# Substitutions in a minibinder against the toxin RelE

The target is the addiction module toxin RelE from Pseudomonadota.

Target sequence: MKVFWTRDAQQDRLDIWEYLASENPGAAAHMDILFSTTAARLRSFPMMGKPGRIPGTRELIPHESYRLVYQIEADVLWVLALVHTSRMWPPLGDDQRHQQ

Starting binder sequence: SLQDFIKRFEDILNNLTEENFEEQSNKVQIATLELFTYLGIVGTDDAKELPQKVGKLAEKFYAIPLDPDRYEKGRGIIQEFIDVQKMYA

Predicted structure:
Amino acid sequence: MKVFWTRDAQQDRLDIWEYLASENPGAAAHMDILFSTTAARLRSFPMMGKPGRIPGTRELIPHESYRLVYQIEADVLWVLALVHTSRMWPPLGDDQRHQQ
Amino acid sequence: SLQDFIKRFEDILNNLTEENFEEQSNKVQIATLELFTYLGIVGTDDAKELPQKVGKLAEKFYAIPLDPDRYEKGRGIIQEFIDVQKMYA
């Protein structure tokens, strides 16, 4: 199983790092390691997430504050999002997670 | 330590009810993923049996979320998480 992060998921991960690091760099480092090891374990155990709210996706809660959303397509796993558990998921149609 | 993780799974099992099953299942997932991080830090390689057994149990646990017997099946699987870790403690 190959694991990839979408551009949106990579930006989510950076945003979480920047948010946490502003208050506690050690907590930011710990959280990022948790996300990376979660993705590494999905290579071996792709079905350890529960069926997601968006049909065709699956979800993990690697930390009480964050939901990891992913999708399996053939032999590829895409991490689609990292979302704070207090936020609405899936987002309403007008919400854009990232604007450049 | 592994004893700390065993304690976490025991606490989840002791507090589990039909009413709080989803909340407690989220704690199972958090504990499992942190256990993987711990096992990776202490130099556990892919040949070790414990990470494989933990991963298989996690897949088994999250196959049941809408099963009407999920509470009883979930209790049994959490006990398996505890038992497999004790083999290596």
């Amino acid at each position: 199983m190959k694991v990839f992060w979408t551009r949106d998921a990579q930006q989510d991960r950076l945003d979480i790092w920047e948010y946490l690091a502003s208050e506690n760099p050690g907590a930011a480092a710990h959280m990022d390691i948790l996300f990376s090891t979660t993705a590494a374990r999905l290579r071996s155990f792709p079905m350890m997430g529960k069926p997601g709210r968006i049909p065709g996706t699956r979800e993990l809660i690697p930390h009480e504050s964050y939901r990891l959303v992913y999708q399996i397509e053939a032999d590829v796993l895409w991490v689609l999002a990292l979302v704070h558990t207090s936020r609405m998921w899936p987002p309403l149609g007008d919400d854009q997670r990232h604007q450049q | 330590s592994l004893q700390d993780f065993i304690k976490r799974f025991e606490d989840i099992l002791n507090n589990l009810t039909e009413e709080n099953f989803e909340e407690q299942s989220n704690k199972v997932q958090i504990a499992t993923l942190e256990l993987f991080t711990y096992l990776g830090i202490v130099g556990t390689d892919d040949a070790k049996e414990l990470p494989q057994k933990v991963g298989k149990l996690a897949e088994k646990f999250y196959a049941i979320p809408l099963d009407p017997d999920r509470y009883e099946k979930g209790r049994g699987i959490i006990q398996e998480f505890i038992d497999v870790q004790k083999m290596y403690a």

All structures and binding effects described here are computed predictions, not measurements.

## 1. F36→L

F36, on binder helix 2, rests against target R41, F45 and M48. The F36→L candidate is predicted to bind about as well as the starting design, which remains the best design so far. Leucine keeps contact with R41 and adds a backbone hydrogen bond to it, but leaves F45 and M48. Binder I30 loses target H63, while binder Q52 picks up F45, possibly offsetting the losses.

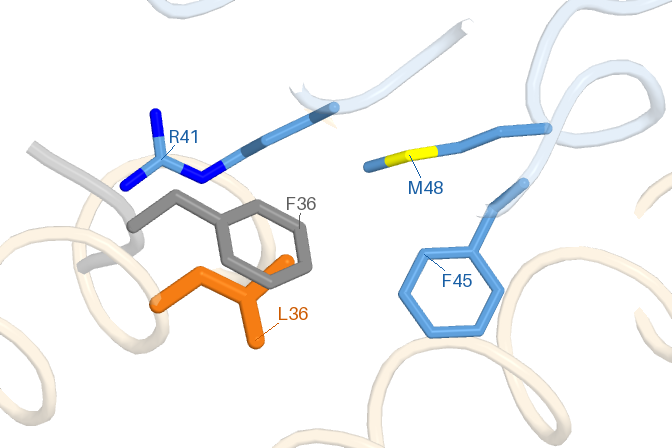
F36→L beside target R41, F45 and M48, with the old side chain gray, the new one orange and target residues blue. These views use one predicted model apiece and draw its polar contacts as dashes; the description keeps to bonds found in a majority of the models.

## 2. L33→F

Binder L33, on helix 2, sits among target T38, M48 and P62. The L33→F candidate is modelled as engaging the target far less strongly than the starting design. No reliable bound arrangement emerges, so its contacts are unknown. The site may be too closely fitted to leucine to accept a rigid ring.

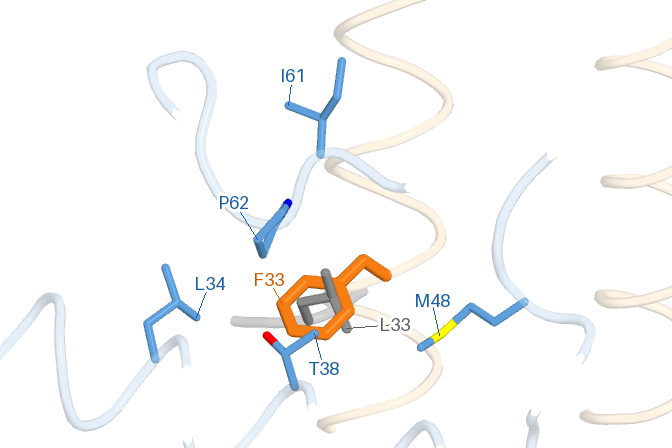
L33→F with target T38, M48, I61 and P62.

## 3. G55→N

G55, on binder helix 3, only grazes target F45. G55→N greatly weakens predicted affinity relative to the starting design. The candidate cannot be placed on the target with confidence. Glycine has no side chain, and may be useful here because it leaves room for F45.

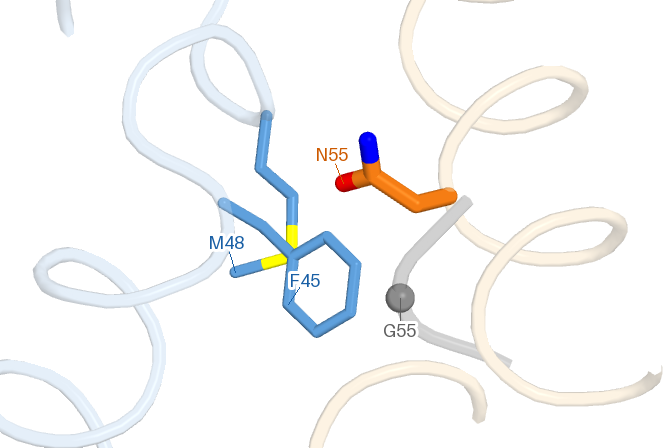
G55→N near target F45 and M48.

## 4. E59→L

Binder E59, on helix 3, lies against target F45, M47 and M48 and hydrogen-bonds to the M47 backbone. With E59→L, the modelled complex appears far less stable than the starting one, and its geometry is uncertain. Leucine offers nonpolar surface but cannot accept that hydrogen bond, a likely cost.

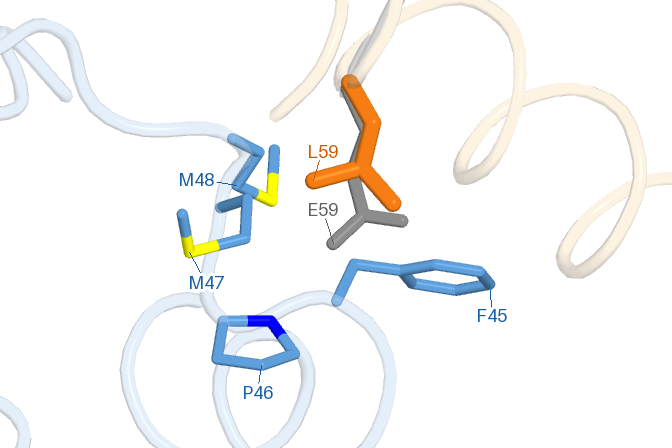
E59→L laid onto the earlier design's pose, with target F45, P46, M47 and M48.

## 5. L33→K

This candidate puts lysine in place of the binder leucine that contacts target T38, M48 and P62. With L33→K, recognition is expected to deteriorate sharply from that of the starting design. There is no dependable model of the new contacts, but burying a charge beside methionine and proline is probably unfavorable.

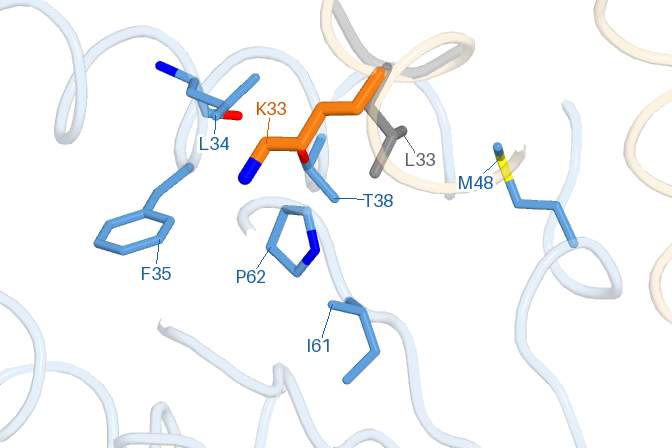
L33→K overlaid on the earlier design's pose, with target T38, M48, I61 and P62.

## 6. K56→L

K56, on binder helix 3, leans on target F45. The predicted verdict for K56→L is roughly steady binding, so the starting design stays. Leucine only brushes F45, which suggests that this position contributes little to the interface.

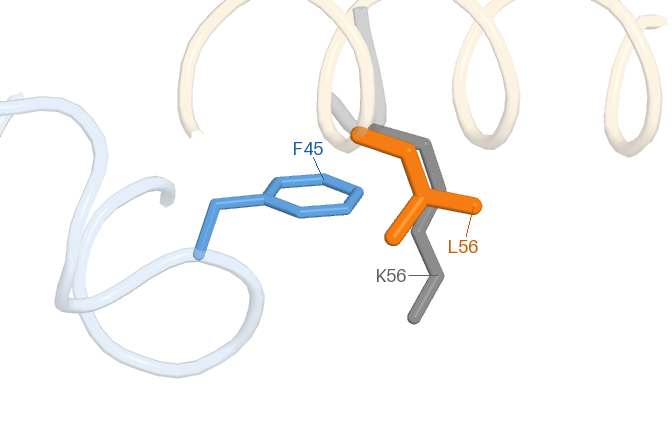
K56→L next to target F45.

## 7. L33→S

Serine shortens the binder side chain that reaches target T38, M48 and P62. The L33→S candidate is predicted to be a weaker binder than the starting design, though the drop is smaller than with phenylalanine or lysine. Its placement is unresolved. Taken together, these candidates suggest a need for a medium-sized nonpolar side chain, with a gap costing less than excess bulk or charge.

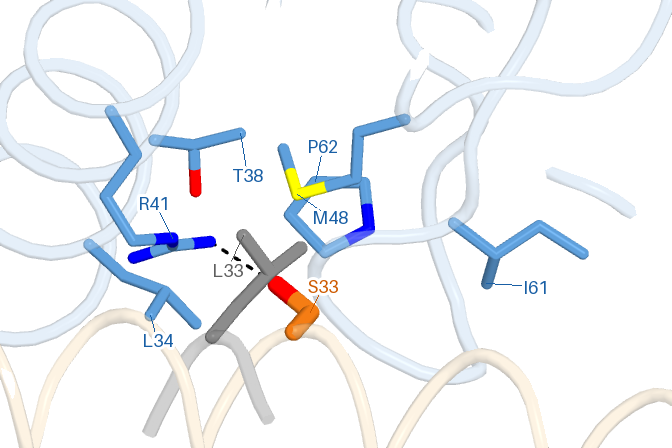
L33→S with target T38, R41, M48 and P62.

## 8. E59→D

Aspartate keeps the charge of binder E59 but shortens the side chain that runs past target F45 and M48 to the M47 backbone. The E59→D candidate is computed to engage the target far less strongly than the starting design. No trustworthy complex is obtained. Charge alone seems insufficient, and the hydrogen bond may require glutamate's reach.

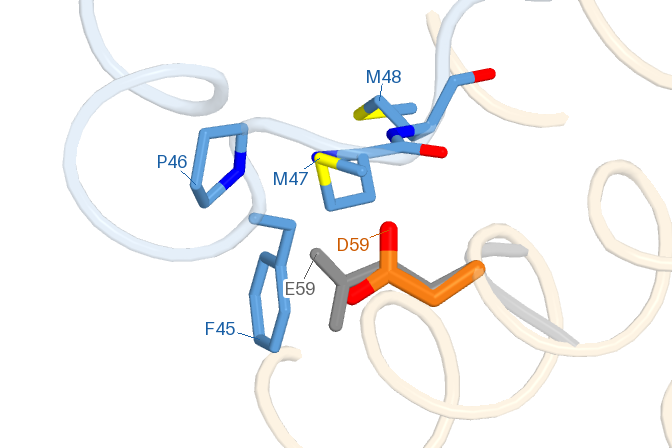
E59→D placed on the earlier design's pose, beside target F45, P46, M47 and M48.

## 9. Q29→K

Q29, on binder helix 2, hydrogen-bonds to the target backbone at M48 and I61 and touches target L60. Q29→K severely weakens predicted affinity compared with the starting design, and leaves the binding mode in doubt. A glutamine amide can both donate and accept hydrogen bonds, whereas lysine's amine only donates, so it probably cannot bridge the same backbone groups.

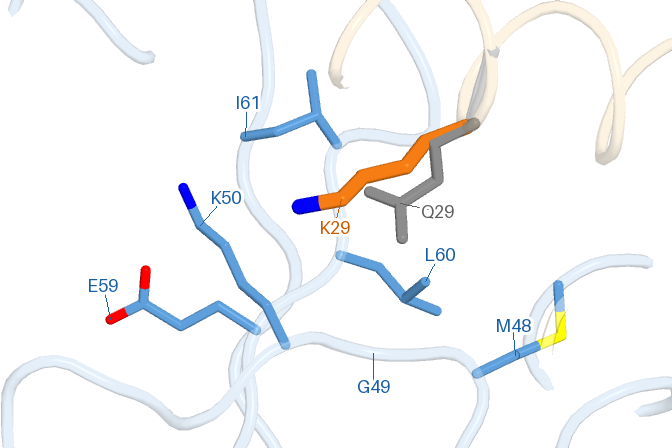
Q29→K laid onto the earlier design's pose, with target M48, K50, L60 and I61.

## 10. P51→F

Binder P51, on helix 3, makes only marginal contact with target F45. Carrying P51→F, the modelled complex appears more stable than the starting one, and this candidate becomes the best design so far. The new ring lies against target R41 and F45, and binder L33 also gains contact with R41. The benefit probably comes from covering nonpolar surface that proline hardly reaches.

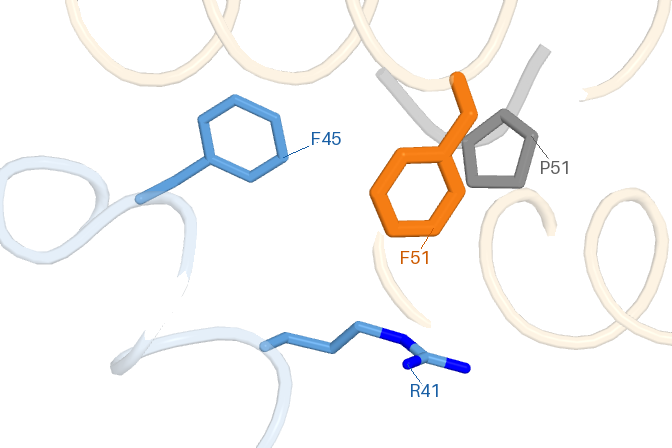
P51→F beside target R41 and F45.

## 11. E59→K

This substitution reverses the charge of binder E59, which contacts target F45, M47 and M48 and bonds to the M47 backbone. If E59→K is added to the P51→F design, recognition is predicted to deteriorate greatly. The new contacts cannot be assigned reliably. Like leucine and aspartate, lysine presumably fails to put a hydrogen-bond acceptor where glutamate does.

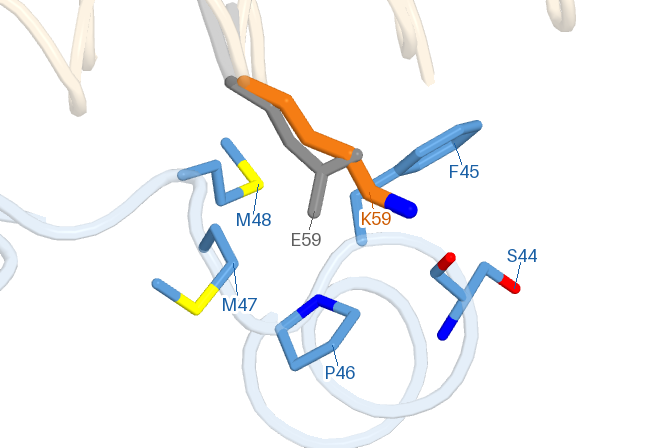
E59→K overlaid on the earlier design's pose, with target F45, P46, M47 and M48.

## 12. N26→W

N26, on binder helix 2, lightly touches target K50 and I61. For N26→W, the computed verdict is much worse binding than the best design so far. Tryptophan presses against target K50, E59 and I61, and binder S25 gains a hydrogen bond to K50. However, binder I30 loses target E64, and binder L33 loses target R41 and P62. The bulky ring may push helix 2 away from more valuable contacts.

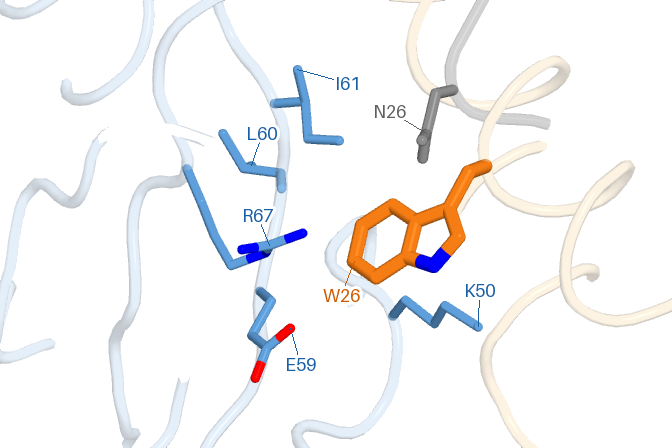
N26→W among target K50, E59, L60 and I61.

## 13. Y62→A

In the best design so far, Y62 on binder helix 3 covers target M48, G49 and K50 and makes a backbone hydrogen bond with target R58. The Y62→A candidate is predicted to be a far stronger binder, and the substitution is carried forward with P51→F. Alanine still touches M48 and K50 but gives up G49 and R58. The contacts alone do not explain the gain, though tyrosine may crowd this target loop.

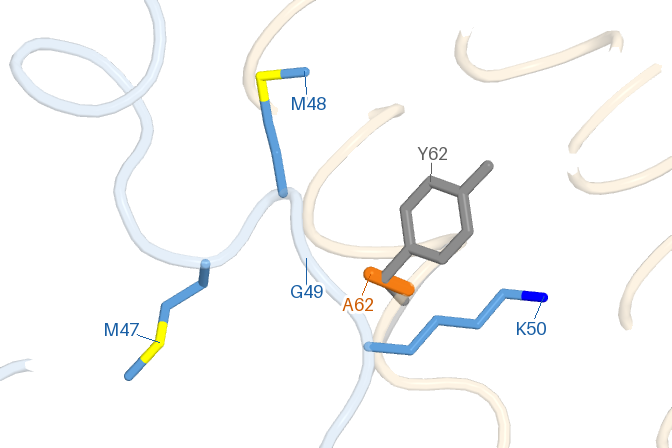
Y62→A with target M47, M48, G49 and K50.

## 14. A62→E

Binder A62 sits against target M48 and K50. The A62→E candidate is modelled as engaging the target less strongly than the best design so far, so alanine stays. Glutamate adds contact with target G49, and binder K56 gains contact with target F45, but no salt bridge forms from position 62 to K50. Glutamate and tyrosine both reach G49 and both trail alanine, consistent with limited room here.

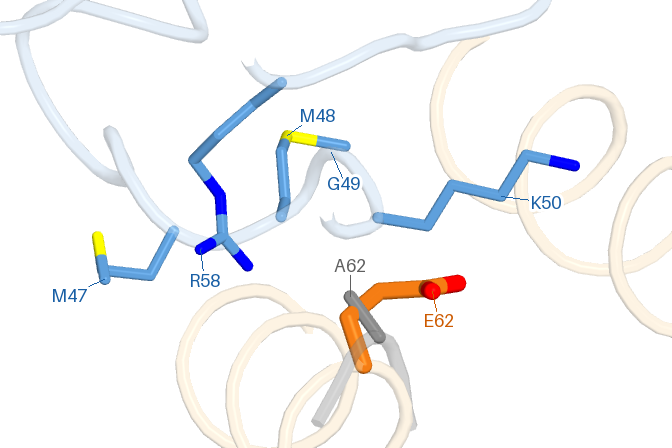
A62→E near target M48, G49, K50 and R58.

## 15. I30→H

I30, on binder helix 2, contacts target H63 and E64. I30→H greatly weakens predicted affinity relative to the best design so far. Histidine spreads across target I61, P62, H63 and E64 and hydrogen-bonds to the I61 backbone, but binder Q29 loses its bond to the target M48 backbone. That loss, together with partial burial of a polar ring, may outweigh the added contacts.

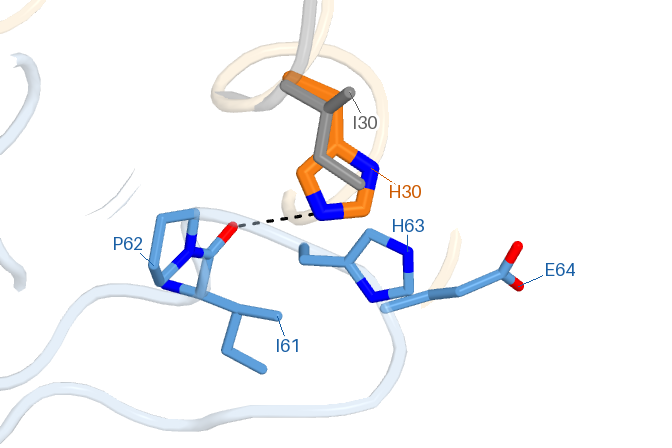
I30→H beside target I61, P62, H63 and E64.

## 16. F36→D

Aspartate replaces the binder ring that meets target R41, F45 and M48. With F36→D, the computed complex appears far less stable than that of the best design so far. Aspartate forms a salt bridge with R41 but reaches neither F45 nor M48, and binder L33 loses target T38. Leucine also gives up F45 and M48 yet is tolerated, so the likelier problem is a charge in largely nonpolar surroundings.

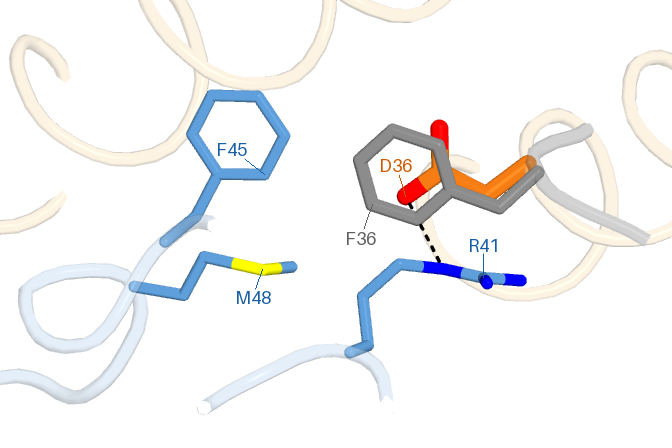
F36→D with target R41, F45 and M48.

## 17. F51→L

Binder F51 rests on target R41 and F45. With F51→L, recognition is expected to stay about the same, and the best design so far keeps phenylalanine. Leucine holds on to F45, though neither it nor binder L33 now contacts R41, and binder F36 gains a backbone hydrogen bond to R41. Nonpolar cover for F45 seems to be the main job of this position.

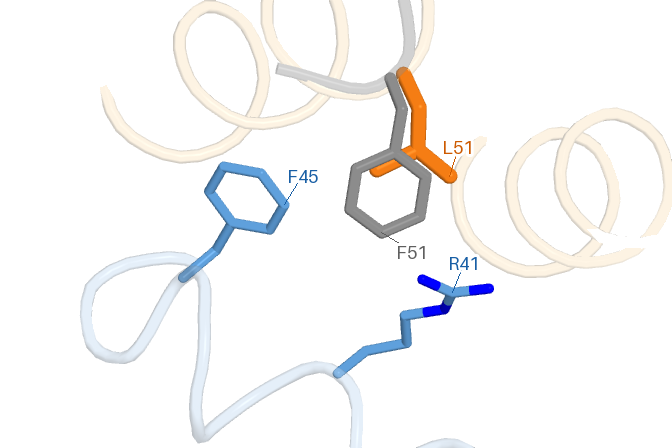
F51→L next to target R41 and F45.

## 18. P65→F

P65, in a binder loop after helix 3, has no consistent contact with the target. The predicted verdict for P65→F is improved binding over the best design so far, and the substitution is kept. Phenylalanine lies against target K50, binder L66 meets target P51, and binder E22 gains a salt bridge to target R53, while binder L33 loses target T38. The ring probably extends the interface, and removing proline may help the loop settle against the target.

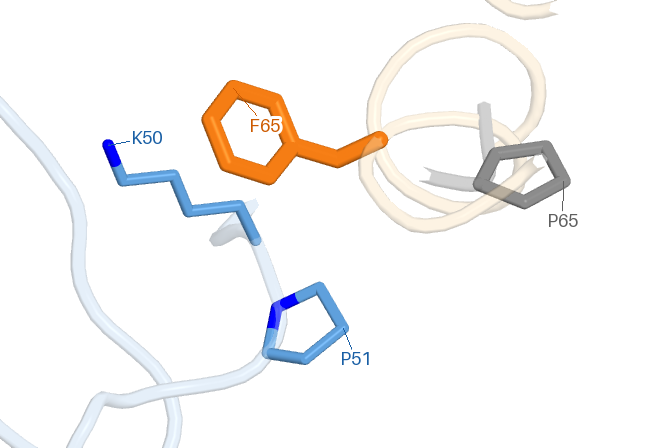
P65→F with target K50 and P51.

## The resulting design

The best design overall carries P51→F, Y62→A and P65→F. It is predicted to bind far better than the starting design, and its interface is modelled with confidence.

Final binder sequence: SLQDFIKRFEDILNNLTEENFEEQSNKVQIATLELFTYLGIVGTDDAKELFQKVGKLAEKFAAIFLDPDRYEKGRGIIQEFIDVQKMYA

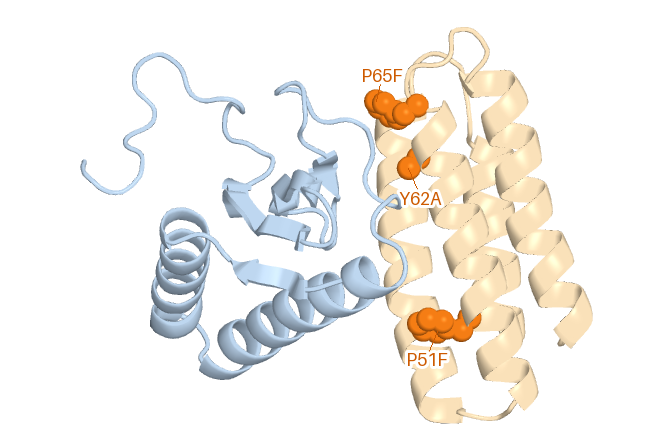
The whole final complex, with the target pale blue, the binder pale orange and the side chains that differ from the start as orange spheres.

## What this target wants from a binder

The predictions favor nonpolar packing around target R41, F45, M48 and P62, supplied by leucine at binder position 33 and phenylalanine at 36 and 51. Leucine does about as well at either of the latter two. They also favor polar side chains that reach the target backbone: binder Q29 for M48 and I61, and binder E59 for M47. Isoleucine is preferred to histidine at binder position 30.

Small residues are favored at binder positions 55 and 62, where helix 3 approaches the target loop from F45 to K50, while position 56 accepts lysine or leucine. At the interface edge, the preferred model sets binder F65 against target K50, with binder E22 forming salt bridges to K50 and R53, although E22 itself is untested.

The predictions argue against lysine at binder positions 29 and 33, a much larger or smaller residue at 33, aspartate at 36, tryptophan at 26 and replacing glutamate at 59. Extra contacts do not ensure better predicted binding, particularly when they disturb those of binder Q29 or L33.